Minibinder variants against the biotin carboxyl carrier protein

The target is the biotin carboxyl carrier protein of acetyl-CoA carboxylase, from the PVC group.

Target sequence: MNLDDIKEIINLMTVHGLTEFEKEEEGVRIAIKKGMAQAPAPPAPLPAVVQSPPPAEPEVDDKCVLVKAPFVGTFYRAPSPESEPYVKVGQEISADTVLCIVEAMKVMNEIKAEVRGVVRDILVENAHVVQFGQPLFKIEKL

Starting binder sequence: GYYERRFKNLSRAERRKKRRLVKEQLRDMNDGMPALSKRIKAMKRRGDSPEEIALYEDAYDSIADRVLEIEEMLAAL

The two are predicted to dock like this:
Amino acid sequence: MNLDDIKEIINLMTVHGLTEFEKEEEGVRIAIKKGMAQAPAPPAPLPAVVQSPPPAEPEVDDKCVLVKAPFVGTFYRAPSPESEPYVKVGQEISADTVLCIVEAMKVMNEIKAEVRGVVRDILVENAHVVQFGQPLFKIEKL
Amino acid sequence: GYYERRFKNLSRAERRKKRRLVKEQLRDMNDGMPALSKRIKAMKRRGDSPEEIALYEDAYDSIADRVLEIEEMLAAL
């Protein structure tokens, strides 16, 4: 394979938007890659479990809203250690329903749903720190 | 003390339910504290802002204080 053949292949790849070409002759391997020249870094670690997770996207459609943390603090699901949680997954709630507490600097802040709906998911573990804007609950609006 | 008086008149069933709930809280806190401690150490190693680190350290101390209170509560149940 001479230089003129290589130039023609590059030109065709450019015109047609091709990104890879490979040919092997007589112990000489010629590979031409354009743009992303690195090997596809993780071809083997595409387990079926990481296939595009459509469930995350459909659940944020126009029926679902996320309740987010207003500041950094500790997430608690119940008003006191000996009490049941405010809400559970699948529970119907109103706009005035308290969902949880976020505590910062010994100040307990009740987080209300502000919408009527059904709790579809609780996205944070009890007694764990949350960050500003971190999703806490997914609510399907009624 | 305070929790002994607070729980004095519970039925056996009510007491058992409260013990279960309190034990679940203690487990959640004990599960979360090591990860929070590691997070704080990593933040310090990275040189994150002292103000941000202080928020997480305050949260750790508050959870630690709650663990002590919960253990006292559990002892009264």
């Amino acid at each position: 394979m001479n230089l003129d053949d290589i130039k023609e292949i590059i030109n065709l790849m450019t015109v047609h938007g091709l990104t890879e070409f490979e040919k092997e002759e007589e112990g000489v391997r010629i590979a031409i890659k354009k743009g992303m020249a690195q090997a596809p870094a993780p071809p083997a670690p595409l387990p079926a479990v990481v296939q595009s997770p459509p469930p995350a996207e459909p659940e944020v459609d126009d029926k679902c809203v996320l309740v987010k943390a207003p500041f950094v603090g500790t997430f608690y699901r119940a008003p006191s250690p000996e009490s049941e949680p405010y809400v559970k997954v699948g529970q119907e709630i109103s706009a005035d329903t308290v969902l949880c507490i976020v505590e910062a600097m010994k100040v307990m802040n009740e987080i209300k749903a502000e919408v009527r709906g059904v709790v579809r998911d609780i996205l944070v573990e009890n007694a764990h720190v949350v960050q500003f804007g971190q999703p806490l609950f997914k609510i399907e609006k009624l | 003390g305070y929790y002994e008086r607070r729980f004095k008149n519970l039925s056996r069933a009510e007491r058992r339910k409260k013990r279960r709930l309190v034990k679940e809280q203690l487990r959640d806190m004990n599960d979360g504290m090591p990860a929070l401690s590691k997070r704080i150490k990593a933040m310090k190693r990275r040189g994150d802002s002292p103000e941000e680190i202080a928020l997480y350290e305050d949260a750790y101390d508050s959870i630690a204080d709650r663990v002590l209170e919960i253990e006292e509560m559990l002892a009264a149940l």

Every structure and binding outcome here comes from a computed prediction, and none is measured.

1. Would Asp28Ile likely compromise the binder's hold on the target? Yes, severely, according to the prediction. In the starting design, the first reference, Asp28 on helix 2 rests against target Asn126 and hydrogen-bonds to it. Isoleucine's side chain cannot make that bond, which may be why the variant has no reliable placement on the target.

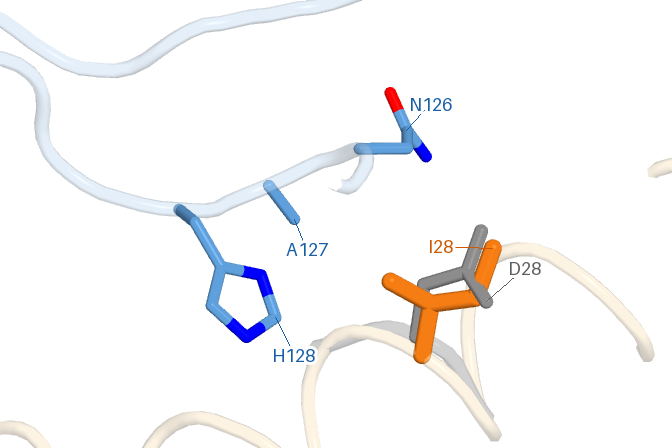
Asp28Ile overlaid on the reference pose near target Asn126, Ala127 and His128, with the old side chain gray, the new one orange and target residues blue. Only one of the repeated predictions is pictured each time, with dashes for its possible hydrogen bonds; some don't hold up in repeat predictions, and the text doesn't count them.

2. Is the effect of Asp65Leu with Met73Val on affinity positive, negative, or null? Negative, as modelled. On helix 3, Leu65 gives up a salt bridge to target Lys106, and Val73 only grazes target Glu82, where methionine lay against both Pro81 and Glu82. Binder Leu55 also loses touch with target Val72. Either mutation could be responsible.

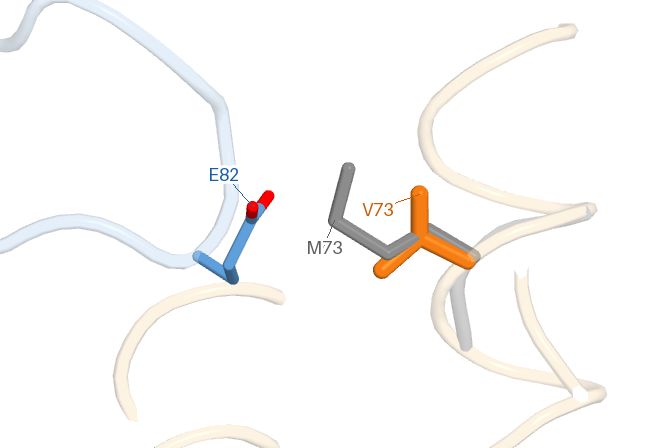
Met73Val near target Glu82, with the old binder overlaid on the new pose.

3. What does Val22Leu do to affinity for the target? It sharply reduces predicted affinity. Val22 on helix 2 sits against target Pro81 and Glu82, and with leucine no convincing complex emerges. Both side chains are hydrophobic, so the trouble probably lies in leucine's length or branching.

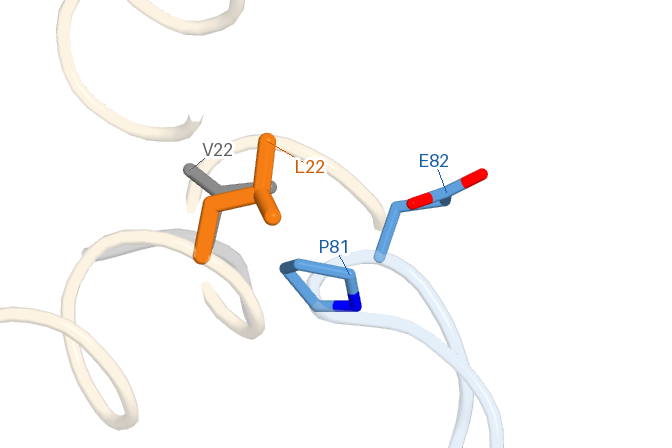
Val22Leu overlaid on the reference pose beside target Pro81 and Glu82.

4. Do Leu21Tyr and Leu36Tyr together make the binder bind better? No, it is predicted to bind far worse. On helix 2, Leu21 lies along target Glu82, Ser83 and Glu84, while Leu36 meets target Val129. The variant's position is uncertain. A bulky ring may fit poorly at either site, but the two effects cannot be separated.

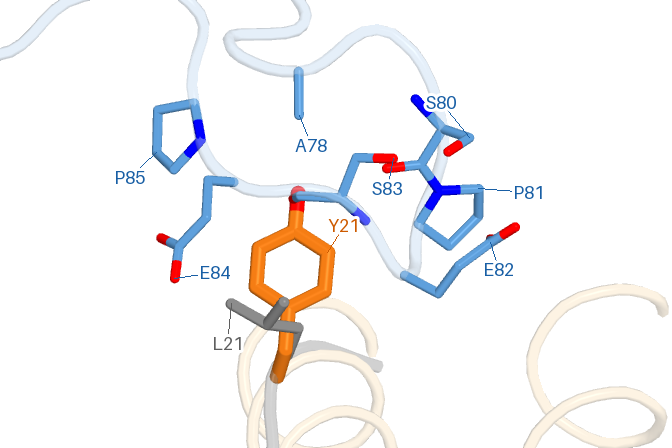
Leu21Tyr overlaid on the reference pose along the target loop that includes Glu82, Ser83 and Glu84.

5. After Phe7Tyr, does the binder bind more or less avidly? More avidly, the prediction suggests. Phe7 on helix 1 has no lasting contact with the target, whereas tyrosine leans on target Glu82 and hydrogen-bonds to it. The added hydroxyl suits a carboxylate, and apparently outweighs the contacts that binder Lys18 and Met73 lose with that same glutamate. This variant becomes the reference.

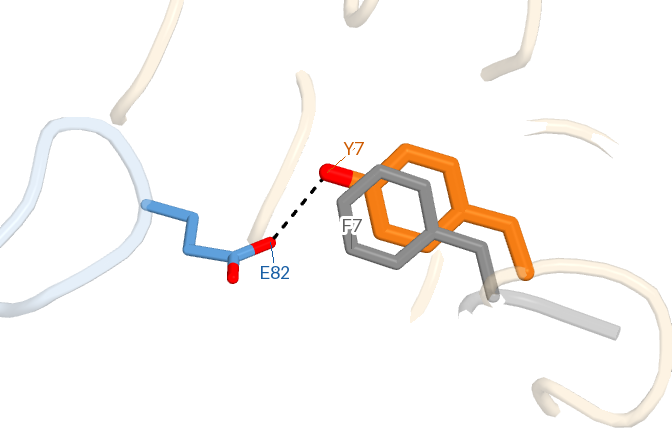
Phe7Tyr beside target Glu82.

6. If the binder carried Leu36Ala, would its binding get stronger? No, it is expected to weaken greatly. Leu36 covers Val129 on a target strand, and the alanine variant has no dependable docking. A methyl group is probably too short to maintain this hydrophobic contact.

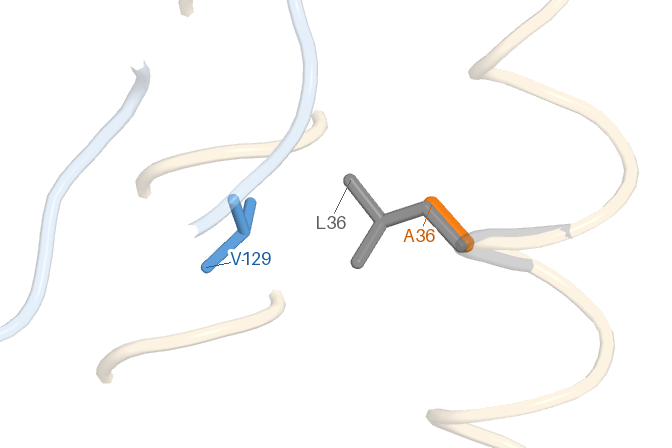
Leu36Ala overlaid on the reference pose beside target Val129.

7. Would Gly32Gln likely loosen the binder's hold? Yes, the computed hold is much weaker. Gly32 on helix 2 just brushes target His128, and with glutamine the binder cannot be placed with any certainty. The helix may pass too close to the target here to accommodate a long side chain.

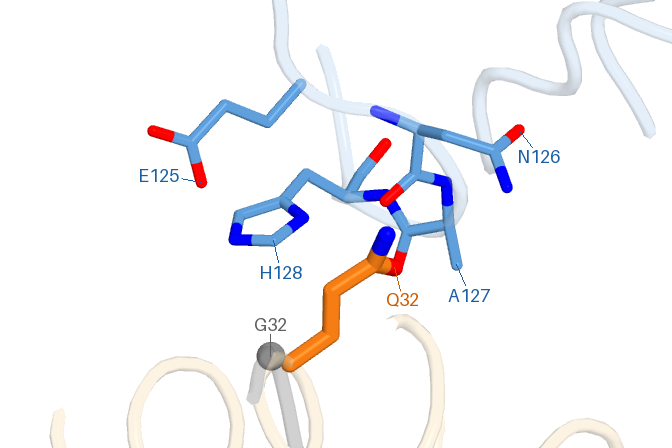
Gly32Gln overlaid on the reference pose near target Glu125, Asn126, Ala127 and His128.

8. Is the effect of Arg66Ala on affinity positive, negative, or null? Strongly negative, by prediction. Arg66 on helix 3 lies against target Tyr76 and forms a salt bridge with target Glu103. Alanine offers neither the reach nor the charge, which plausibly explains the lack of a well-defined complex.

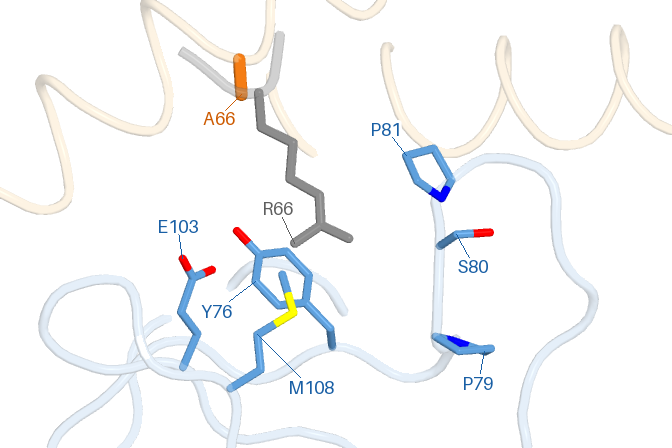
Arg66Ala overlaid on the reference pose among target residues including Tyr76, Pro81 and Glu103.

9. What does Val22Leu do to affinity now that the binder carries Tyr7? Again it greatly reduces predicted affinity, although this time a complex can be modelled. Valine touches target Glu82, and leucine touches Pro81 as well, but binder Leu21 loses its contacts with target Glu82 and Ser83. The larger residue seems to gain its contact at a neighbour's expense.

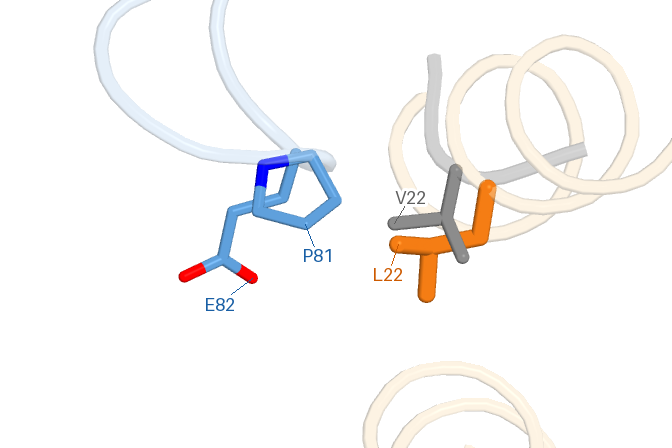
Val22Leu beside target Pro81 and Glu82.

10. Does Tyr56Gln make the binder bind the target better? No, modelled binding is far worse. Tyr56 on helix 3 nestles against target Val72 and Val129 and hydrogen-bonds to target Gln131. The variant yields no trustworthy bound structure. Glutamine can still form hydrogen bonds, so the ring's cover over the valines is the likelier loss.

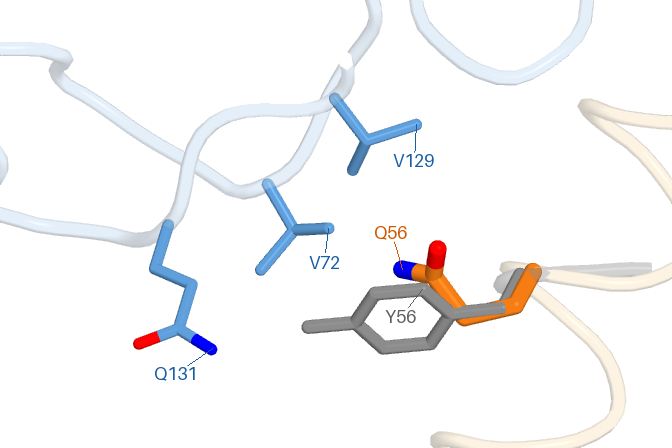
Tyr56Gln overlaid on the reference pose near target Val72, Val129 and Gln131.

11. After Ala35Lys, does the binder bind more or less avidly? More avidly, as computed. Ala35 on helix 2 makes no consistent contact, while lysine reaches target Glu125 and forms a salt bridge. A long, positive side chain appears to extend the interface without costing any existing contact. The reference now carries Tyr7 and Lys35.

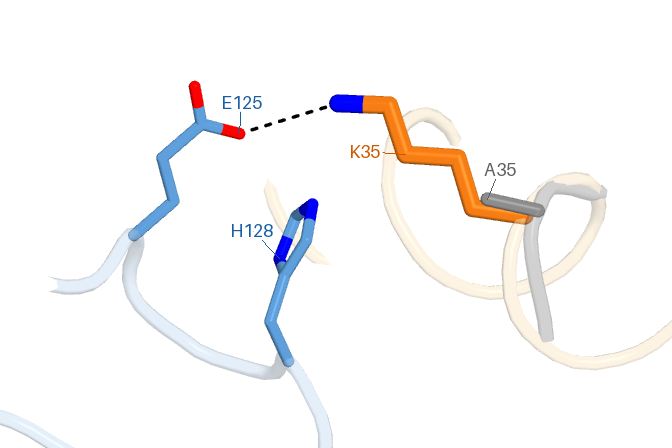
Ala35Lys near target Glu125 and His128, with the old binder overlaid on the new pose.

12. If the binder carried Tyr56Glu, would its binding get stronger? No, predicted binding falls steeply, and the bound arrangement is unresolved. Glutamate removes the ring that meets target Val72 and Val129 and the hydroxyl that bonds to target Gln131. Burying a charge beside those valines is probably costly too.

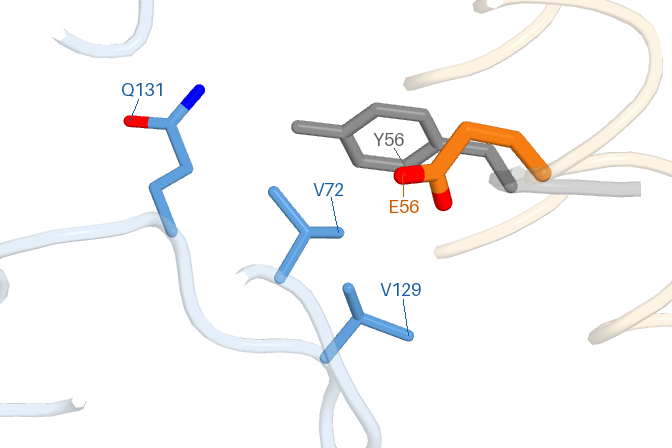
Tyr56Glu overlaid on the reference pose near target Val72, Val129 and Gln131.

13. Would Met29Ile with Arg46Gln likely compromise the binder's hold? Yes, the modelled hold suffers badly, leaving no credible docking. Both sit on helix 2, where Met29 fits against target Tyr76 and Ala127 and Arg46 has no regular target partner. That casts suspicion on replacing flexible methionine with branched isoleucine, though neither mutation is tested alone.

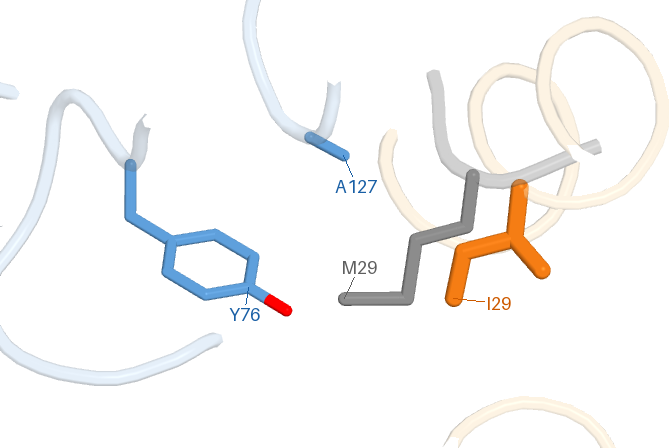
Met29Ile overlaid on the reference pose beside target Tyr76 and Ala127.

14. Is the effect of Glu51Ala with Ile70Thr on affinity positive, negative, or null? Positive, in the prediction. On helix 3, position 51 has no stable target contact before or after, and Thr70 meets target Pro81 as isoleucine did. Binder Arg66 gains contact with that proline, while binder Tyr56 loses its hydrogen bond to target Gln131. These shifts do not clearly explain the gain or assign it to either mutation. Both enter the reference.

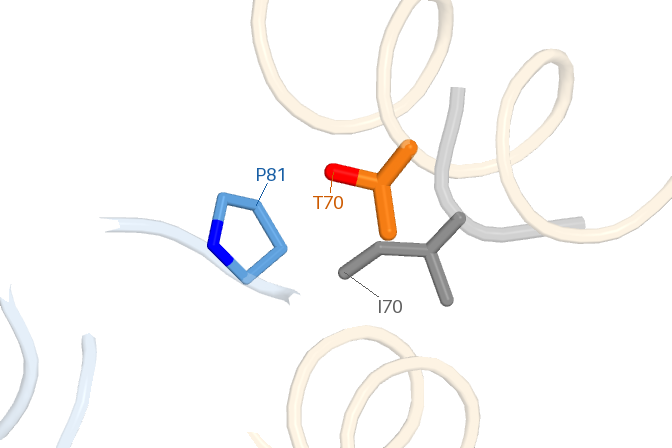
Ile70Thr beside target Pro81.

15. What do Gln25Ala and Asp65Glu together do to affinity? They raise it, as predicted here. Ala25 on helix 2 keeps glutamine's contact with target Pro81 but drops its hydrogen bond to target Asn126, and Glu65 retains the salt bridge to target Lys106. No new contact accounts for the gain. Both new residues favor helices, which may help, but their shares are unknown. This pair is carried forward too.

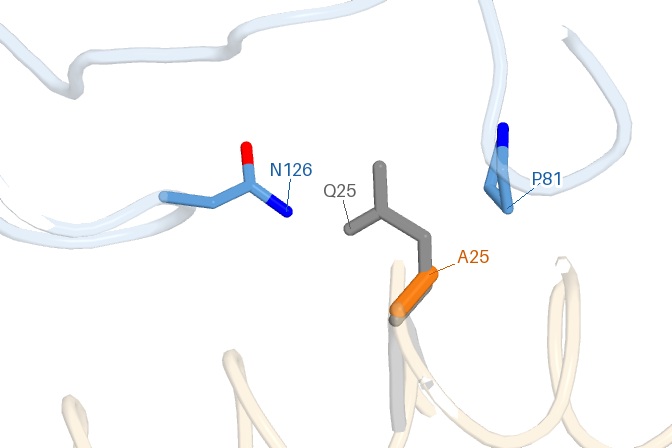
Gln25Ala near target Pro81 and Asn126, with the old binder overlaid on the new pose.

16. Does Ile63Ser make the binder bind better? No, computed binding stays about the same. Ile63 on helix 3 presses on target Thr74, whereas serine only skims Thr74 and Tyr76. Binder Arg39 gains a hydrogen bond to target Gln131, and binder Arg66 parts from target Pro81, so the changes may offset one another. The reference keeps Ile63.

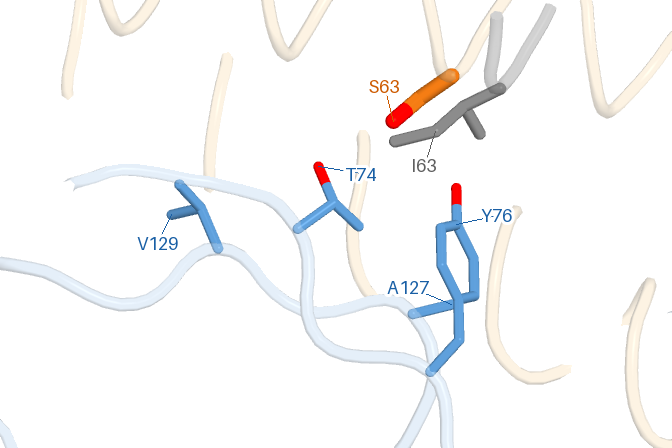
Ile63Ser near target Thr74, Tyr76, Ala127 and Val129.

17. After Ile63Thr, does the binder bind more or less avidly? Apparently neither, as predicted binding looks about unchanged. Threonine also makes only glancing contact with target Thr74 and Tyr76, with no compensating bond elsewhere. Isoleucine's closer fit therefore seems to contribute little, and the reference stands.

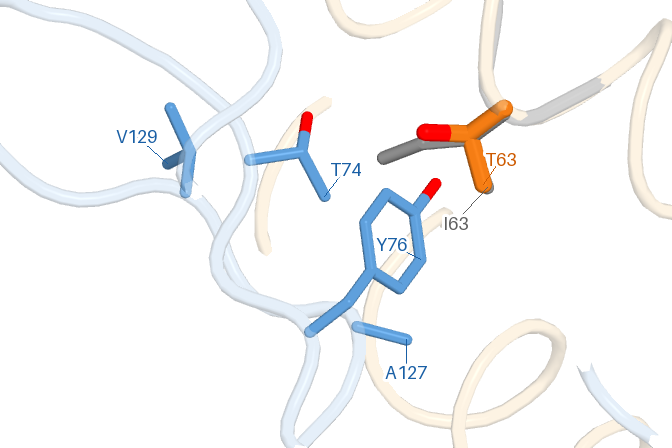
Ile63Thr near target Thr74, Tyr76, Ala127 and Val129.

18. If the binder carried Leu21Ala and Ile63Ala, would its binding get stronger? No, it is expected to weaken. Ala21 keeps contact with target Glu82 but loses Ser83 and Glu84, while Ala63 leaves target Thr74 and scarcely reaches Tyr76. Binder Arg39 and Arg66 change contacts as they do with Ile63Ser. Since position 63 tolerates smaller residues, Leu21Ala is the likelier cause, though it is not isolated.

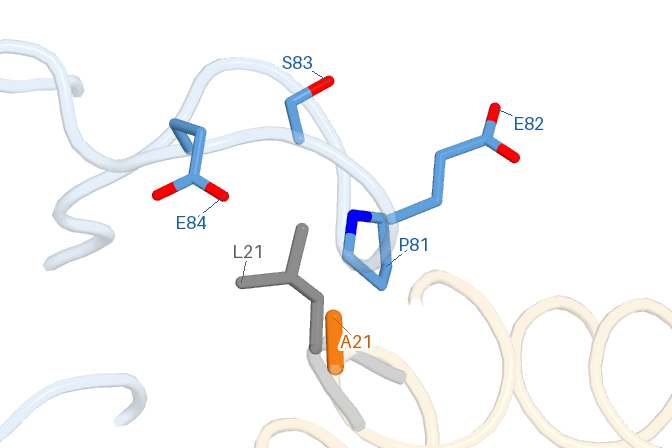
Leu21Ala beside target Pro81, Glu82, Ser83 and Glu84.

19. Would Tyr56Ile likely compromise the binder's hold? Yes, the predicted loss is large, with no clear binding geometry. In this reference Tyr56 lies on target Val72 and Val129 without bonding to Gln131. Hydrophobic isoleucine fails to replace it, as do glutamine and glutamate, which suggests that the ring's size and flat shape matter.

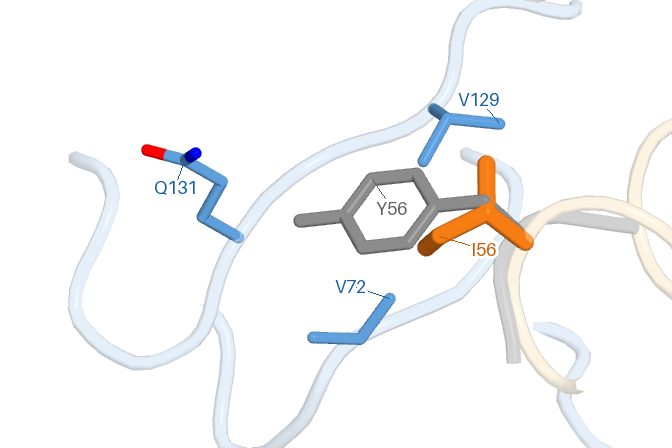
Tyr56Ile overlaid on the reference pose near target Val72, Val129 and Gln131.

The best design overall is variant 15, which carries Phe7Tyr, Gln25Ala, Ala35Lys, Glu51Ala, Asp65Glu and Ile70Thr. It ranks far above the start in predicted binding, and its interface is modelled with confidence.

Its sequence: GYYERRYKNLSRAERRKKRRLVKEALRDMNDGMPKLSKRIKAMKRRGDSPAEIALYEDAYDSIAERVLETEEMLAAL

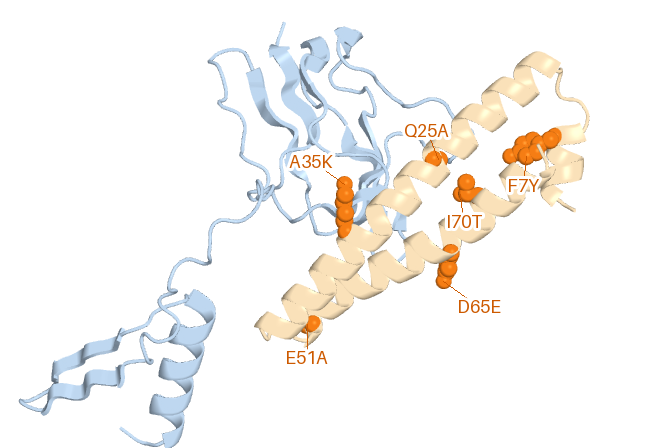
The whole final complex, with the target pale blue, the binder pale orange and side chains that differ from the start as orange spheres.

What does this target want from a binder? Over the target's strands, the predictions favor well-fitted side chains: an aromatic Tyr56 on target Val72 and Val129, Leu36 on target Val129, a long Arg66 on target Tyr76 and, less certainly, a flexible Met29 on target Ala127. Along the target loop from Pro81 to Glu84, they favor a compact Val22 and probably Leu21.

Around these, they favor polar partners: binder Tyr7 for target Glu82, Asp28 for target Asn126, Lys35 for target Glu125 and probably an acidic residue at 65 for target Lys106. Binder position 63 tolerates small polar residues, and Ala25 and Thr70 are acceptable beside target Pro81.

The predictions argue against replacing the binder's ring at 56, trimming 36 or 66 to alanine, enlarging 22 to leucine, putting a hydrophobic isoleucine at 28, or adding a long side chain at Gly32.